Student: What is the starting design, and how does it sit on its target?

Tutor: It is a nanobody against a transposase IS4-like domain-containing protein from Dictyoglomus, possibly just one domain of it. The prediction finds no reliable way to seat it on that surface. Structures and outcomes here are all computed, so they are forecasts of binding rather than measurements.

Student: So that we can follow positions, here are the chains, each numbered sequentially rather than by an antibody scheme.

Target: MILLIESISLLLPLIPKGTVFIFDREFTYRRLMEFLKDKGMNFVIRLKKNVYVNEKLITMLPKGIYEGVLIHGIVANVYIRGYEVINGKEDFYAYVTSLPKESIE

Starting nanobody: QVQLQESGGGLVQPGGSLRLSCAASGSISRFSFMGWYRQAPGKQRELVAAIIAGVIKEYADSVKGRFTISRDNAKNTVYLQMNSLKPEDTAVYYCTAERLSTGEEYWGQGTQVTVSS

Folding the sequences together gives this model.
Amino acid sequence: MILLIESISLLLPLIPKGTVFIFDREFTYRRLMEFLKDKGMNFVIRLKKNVYVNEKLITMLPKGIYEGVLIHGIVANVYIRGYEVINGKEDFYAYVTSLPKESIE
Amino acid sequence: QVQLQESGGGLVQPGGSLRLSCAASGSISRFSFMGWYRQAPGKQRELVAAIIAGVIKEYADSVKGRFTISRDNAKNTVYLQMNSLKPEDTAVYYCTAERLSTGEEYWGQGTQVTVSS
């Protein structure tokens, strides 16, 4: 994770403010999300199903858009799609983002 | 009411390509989810590809690198480019659109894709 932040930092002068960074679910780190917000960037990160949103297990929440919720120690927006069948298997889809609700409606 | 109309299905040999289109009767820019599902006989309907929140593209592992989802807001159309087709891709492909803030959900009637010698 330190190497990821350092690598992004080296590239930031080439990247416009407000750029949306998209990450897989292995990248749901508080430090990464805080770093991007501090640098005027946005993120969308896929969430694992063992995550808590406002202290409630995410798989217990209905499909929807959740604004300004506590997740991984930060306040962010969460989009919950829920379970989908993919490759004959059920998988869970949800995302944490810095983008405003109107961008993800 | 938004209507979704799929087209571009058909019969193709293994290794071939098809491009599916899903034309909407209204603006698609307002949908938080647009995607393609498929269902083969005797199997569950499954997600193939989706555009989520206008920016996230998700694919089934079995189609990654072969299929590409895209959309053209000016034409109110979502596309699925299917390359390197395999017999196991044979299914009815359904287009869907959903706006989570209102609960609107629309489905097309489906288009058959058959990959066979």

The first candidate carries F31->R, in the nanobody's CDR1. What does the phenylalanine touch, and how does the mutation fare?

Tutor: Without a settled pose, F31 has no partners we can name. The mutation is expected to hurt, so the start remains the running best. An aromatic ring gives way to a flexible positive charge, but the complex is still uncertain and offers no structural reason.

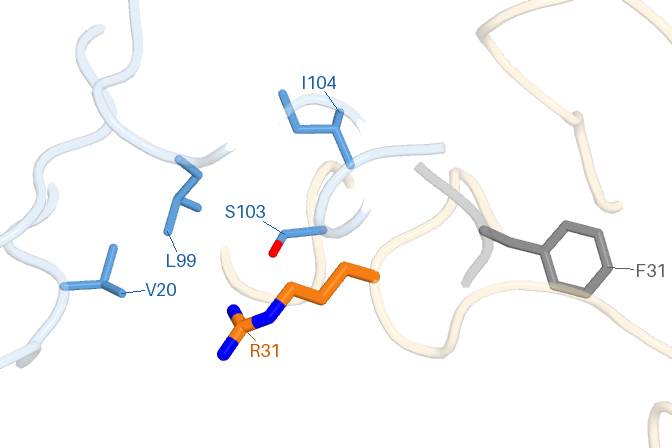
F31->R near target V20, L99, S103 and I104, with the old binder laid onto the new pose, the old side chain gray, the new one orange and target residues blue. Each close-up shows one of several predicted models, with close polar atoms joined by dashes; some don't hold up in repeat predictions, and the text doesn't count them.

Student: What about S32->Y, next door in CDR1?

Tutor: S32 likewise has no known contacts. This candidate underperforms in silico and is still not placed reliably. Tyrosine may be too bulky here, though that is a guess.

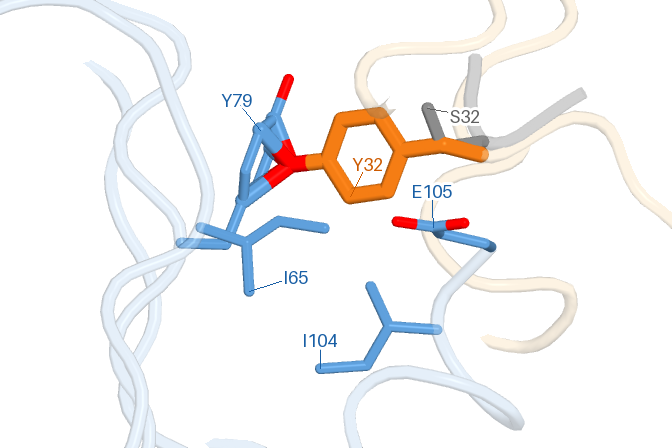
S32->Y with target I65, Y79, I104 and E105.

Student: And R99->N, which takes a charge out of CDR3?

Tutor: What R99 touches is unresolved. Replacing it is predicted to be damaging, and no clear pose emerges. Asparagine is shorter and neutral, so either reach or charge could matter.

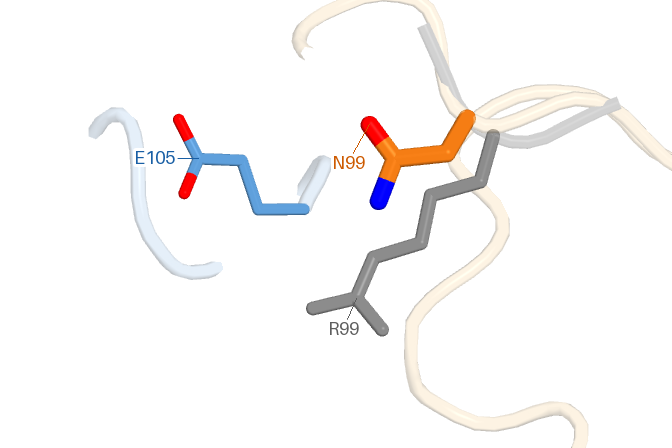
R99->N with target E105.

Student: In CDR2, what happens with A53->G?

Tutor: A53 has no established partner, and glycine is expected to hurt. The placement stays doubtful. Losing the methyl group removes a little nonpolar surface and loosens the backbone, either of which might be costly.

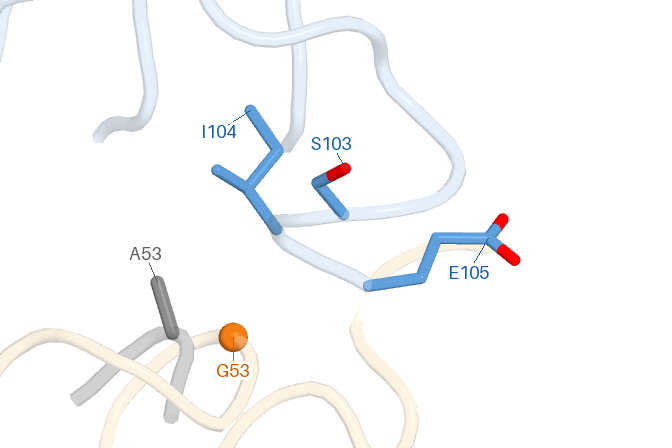
A53->G with target S103, I104 and E105.

Student: F33->L keeps a CDR1 position hydrophobic but drops the ring. How does it do?

Tutor: We cannot assign contacts to F33 at this stage. Leucine underperforms in silico, and with the docking still ambiguous, the cause is unknown.

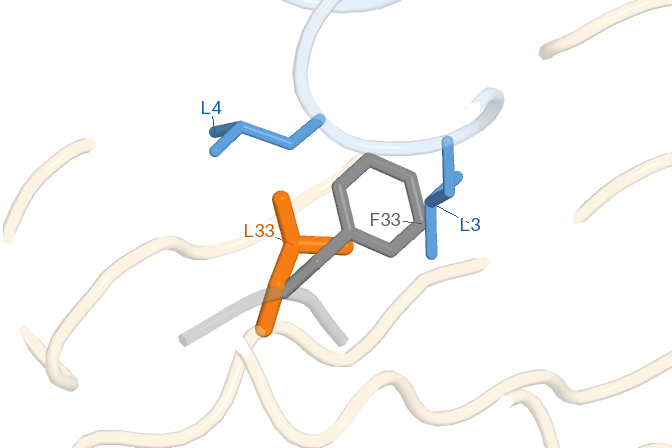
F33->L with target L3 and L4, the old binder laid onto the new pose.

Student: Suppose position 32 gets a small side chain, with S32->A?

Tutor: The comparison is again with the original serine, whose partners are unknown. Alanine is predicted to be damaging, and the pose remains unsettled. Since both a larger and a smaller residue do worse, a compact side chain with a hydroxyl may be what suits this position.

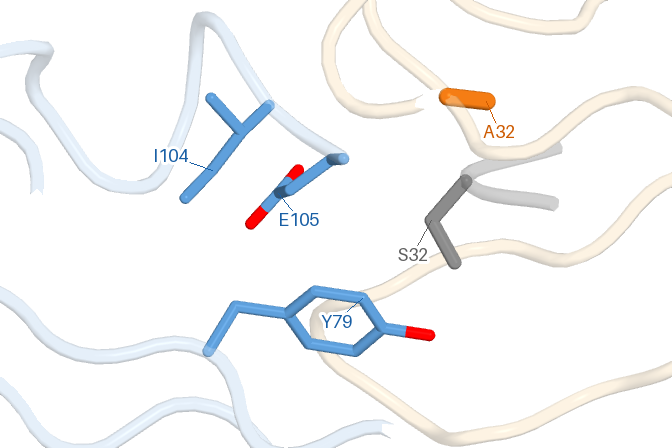
S32->A with target Y79, I104 and E105.

Student: What of Y59->H, at the end of CDR2?

Tutor: Y59 has no identifiable contact. Histidine is predicted to be tolerated, faring about the same, and it brings no dependable pose. The start is still the running best.

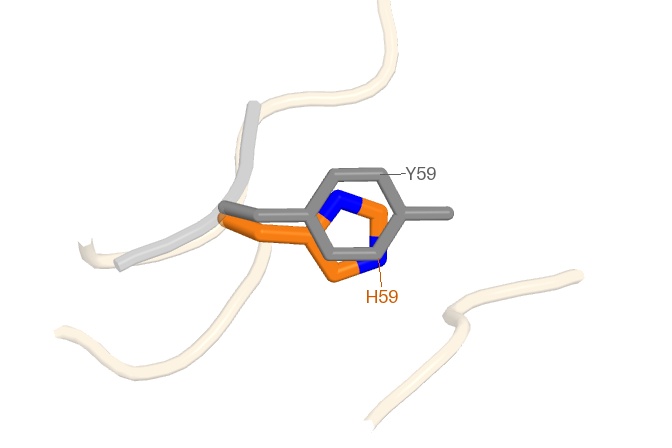
Y59->H, with no target residue close enough to draw.

Student: How about putting a charge into CDR3 with S101->R?

Tutor: The surroundings of S101 are undefined too. Arginine is expected to hurt. The nanobody still lacks a trustworthy placement, so contacts cannot tell us why.

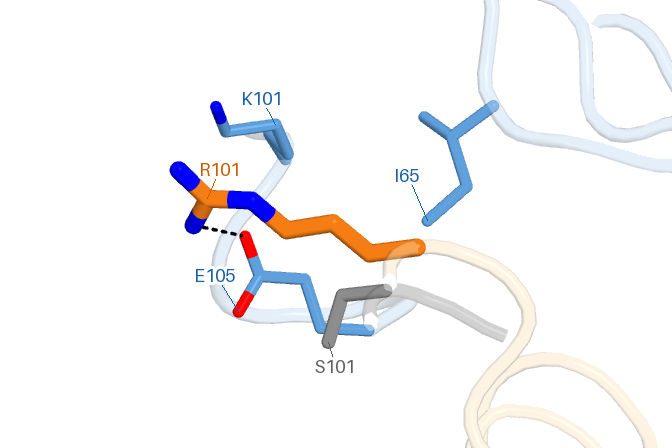
S101->R with target I65, K101 and E105.

Student: Back in CDR2, what does A53->I do?

Tutor: It replaces that same alanine with no established partner. This candidate outperforms the start in silico and becomes the running best. There is now a credible pose, in which I53 rests against the target's Y79, on a strand, and I104, in a helix. A branched hydrocarbon suits those aromatic and aliphatic neighbors. With glycine worse than alanine and isoleucine better, the likely lesson is that nonpolar bulk here helps anchor the loop.

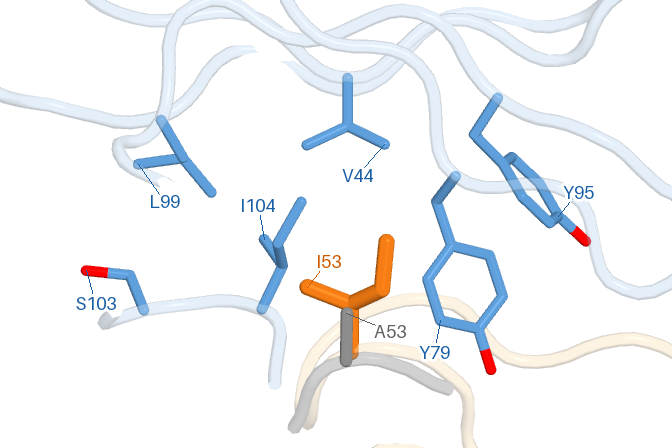
A53->I with target V44, Y79, Y95, L99, S103 and I104.

Student: With I53 carried forward, what about L100->F in CDR3?

Tutor: L100 lies against the target's K63, G64, I65 and Y79. Phenylalanine there is predicted to be damaging, so leucine stays. The ring meets the same residues, but contacts shift elsewhere. The nanobody's I53 picks up target V44, and the backbone of its D61 and S62 hydrogen-bonds to target N87. Meanwhile its L47 loses target E84, and its E58 no longer rests on target Y93. Perhaps the larger, stiffer side chain tilts the nanobody into a poorer overall fit.

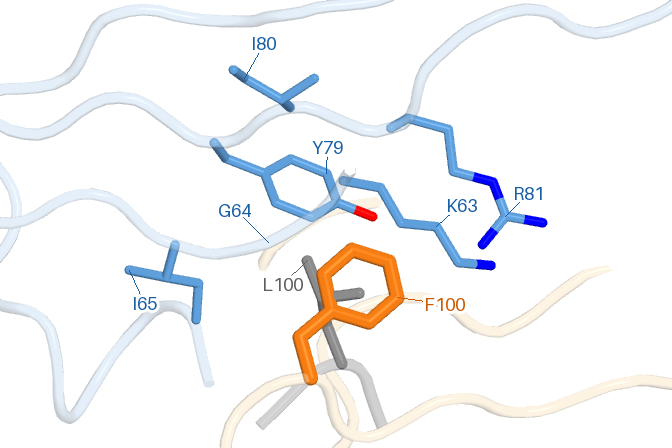
L100->F with target K63, G64, I65, Y79, I80 and R81.

Student: Next is M34->L, in CDR1. Is that residue at the interface?

Tutor: M34 makes no consistent contact with the target. The mutation is predicted to be advantageous, and L34 joins I53 in the running best. Leucine has no steady target partner either, but a hydrogen bond appears between the backbones of the nanobody's L100 and the target's E105. Position 34 usually points into a nanobody's core, so the effect is probably indirect, through how the loops are supported.

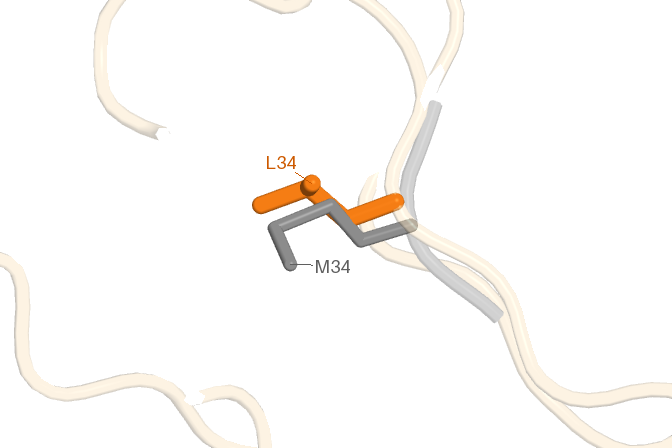
M34->L, with no target residue near enough to show.

Student: What does S101->R do on this background?

Tutor: Here S101 sits against the target's E105. Arginine again underperforms in silico and is not kept. It forms a salt bridge with target E67 and leans on target K101. The nanobody's I53 gains target V44 but loses target Y95, and the backbone bond from L100 to target E105 disappears. The new ion pair apparently does not repay that disruption. A small residue may let CDR3 lie closer to E105, which would also fit the earlier result.

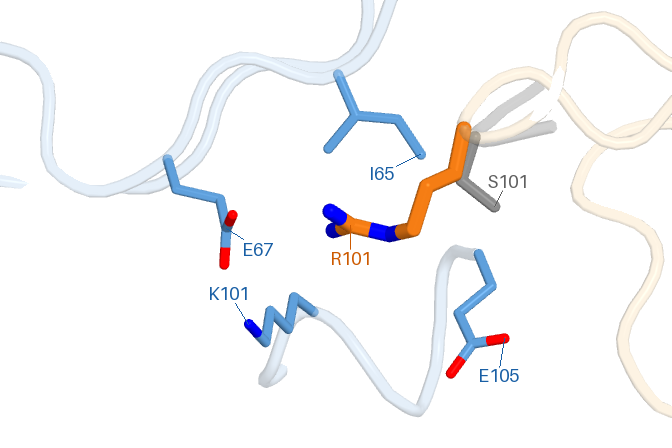
S101->R with target I65, E67, K101 and E105.

Student: And S32->P, which constrains the CDR1 backbone?

Tutor: In the running best, S32 touches the target's Y79 and E105 and hydrogen-bonds to the E105 backbone. Proline is expected to hurt, so the serine remains. P32 contacts target I65 and Y79, but it has neither a hydroxyl nor a backbone NH to donate. Target E105 also loses its salt bridge with the nanobody's R99 and its backbone bond with L100, while the nanobody's E58 comes off target Y93. Taken with tyrosine and alanine, this suggests that a small hydrogen-bonding residue helps organize the contacts around E105.

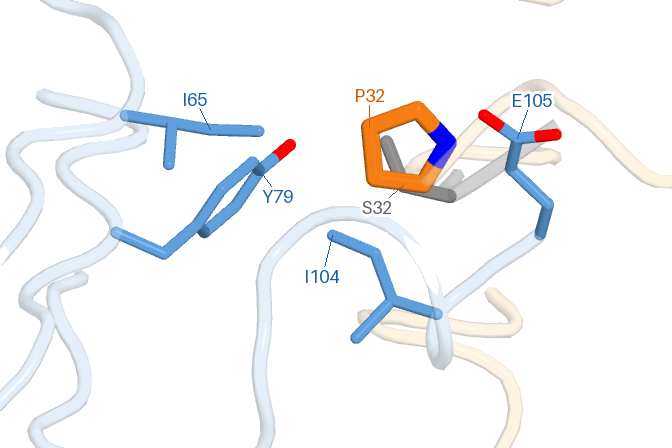
S32->P with target I65, Y79, I104 and E105.

Student: What about E58->W, swapping an acid for a large aromatic in CDR2?

Tutor: E58 forms a salt bridge with the target's R46, hydrogen-bonds to its Y95 and lies against its Y93. The mutation is predicted to be severely damaging and is dropped. The complex no longer has a reliable pose at all. Tryptophan cannot pair with the arginine's charge as a carboxylate does, and it needs much more room. Lost polar bonds and crowding could both contribute.

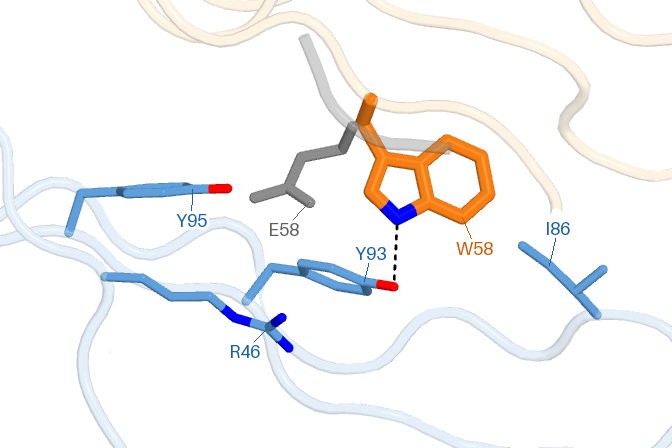
E58->W with target R46, I86, Y93 and Y95.

Student: Also in CDR2, how does V55->L fare?

Tutor: V55 rests on the target's I22. Leucine is expected to help, and it enters the running best alongside L34 and I53. It brushes target V20, I22, V44 and L99, all only lightly. The longer side chain may cover more of this hydrophobic patch, although such faint contacts make that a tentative explanation.

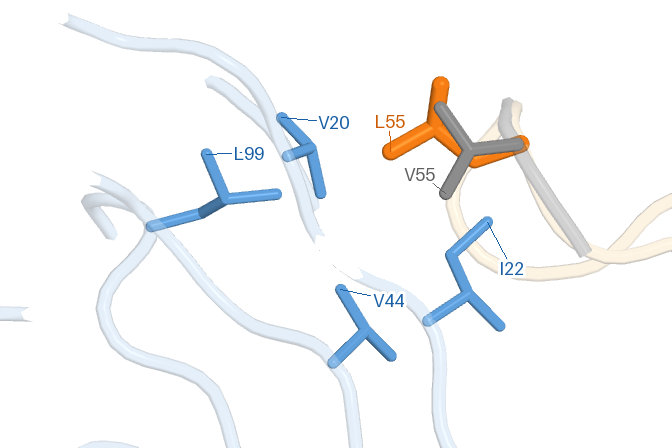
V55->L with target V20, I22, V44 and L99.

Student: And I52->M, in the same loop?

Tutor: I52 sits against the target's Y79 and Y95. The methionine candidate outperforms the running best in silico and takes its place. M52 lies along target R81, Y93 and Y95, where a flexible, unbranched chain plausibly fits among the rings and the arginine's hydrocarbon stem. The nanobody's I53 also gains target V44. Its S32 now touches target I104 and hydrogen-bonds to that residue's backbone, while giving up its packing on Y79 and the bonds from its own backbone to Y79 and E105. Some of the benefit may come from this wider adjustment.

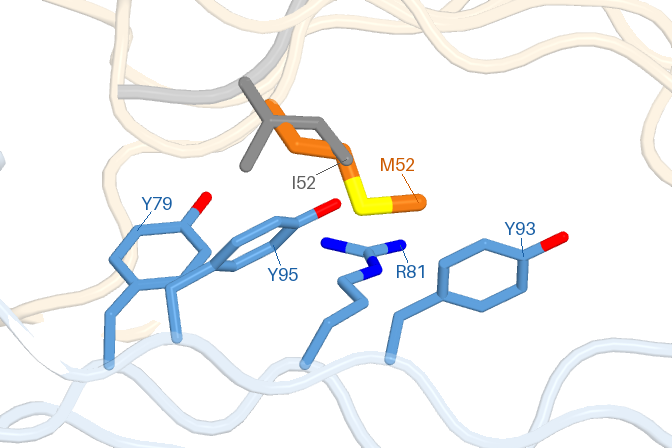
I52->M with target Y79, R81, Y93 and Y95.

Student: Which design comes out best overall?

Tutor: The one combining M34->L, I52->M, A53->I and V55->L. It far outperforms the start in silico, and its predicted interface is confident.

Its sequence is: QVQLQESGGGLVQPGGSLRLSCAASGSISRFSFLGWYRQAPGKQRELVAAIMIGLIKEYADSVKGRFTISRDNAKNTVYLQMNSLKPEDTAVYYCTAERLSTGEEYWGQGTQVTVSS

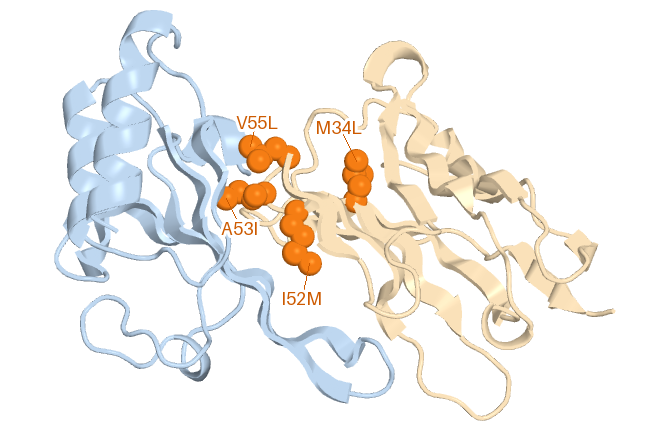
The whole final complex, with the target pale blue, the nanobody pale orange and side chains that differ from the start as orange spheres.

Student: So what does this target want from a binder?

Tutor: The predictions favor a hydrophobic CDR2 laid across the target's strands. The nanobody's I53 meets target V44, Y79, Y95, T97 and I104, while L55 and I56 cover target I22 and V44, and flexible M52 reaches target R81, Y93 and Y95. Beside them, an acid at nanobody position 58 pairs with target R46 and Y95.

Around target E105, they favor serines at nanobody positions 32 and 101 for hydrogen bonds and arginine at 99 for a salt bridge. Leucine suits position 100, against target K63 to I65 and Y79, and also position 34, away from the interface. Other modelled contacts are untested by mutation: the nanobody's E98 pairs with target K63 and R81, and its framework residues Y37, Q44, E46, L47, A60 and S62 line the target's stretch from E84 to G88.

In the nanobody, the predictions argue most strongly against tryptophan at 58. They also disfavor glycine at 53, tyrosine, alanine or proline at 32, phenylalanine at 100 and arginine at 101. Keeping F31, F33 and R99 is favored too, though that evidence comes from candidates with uncertain poses.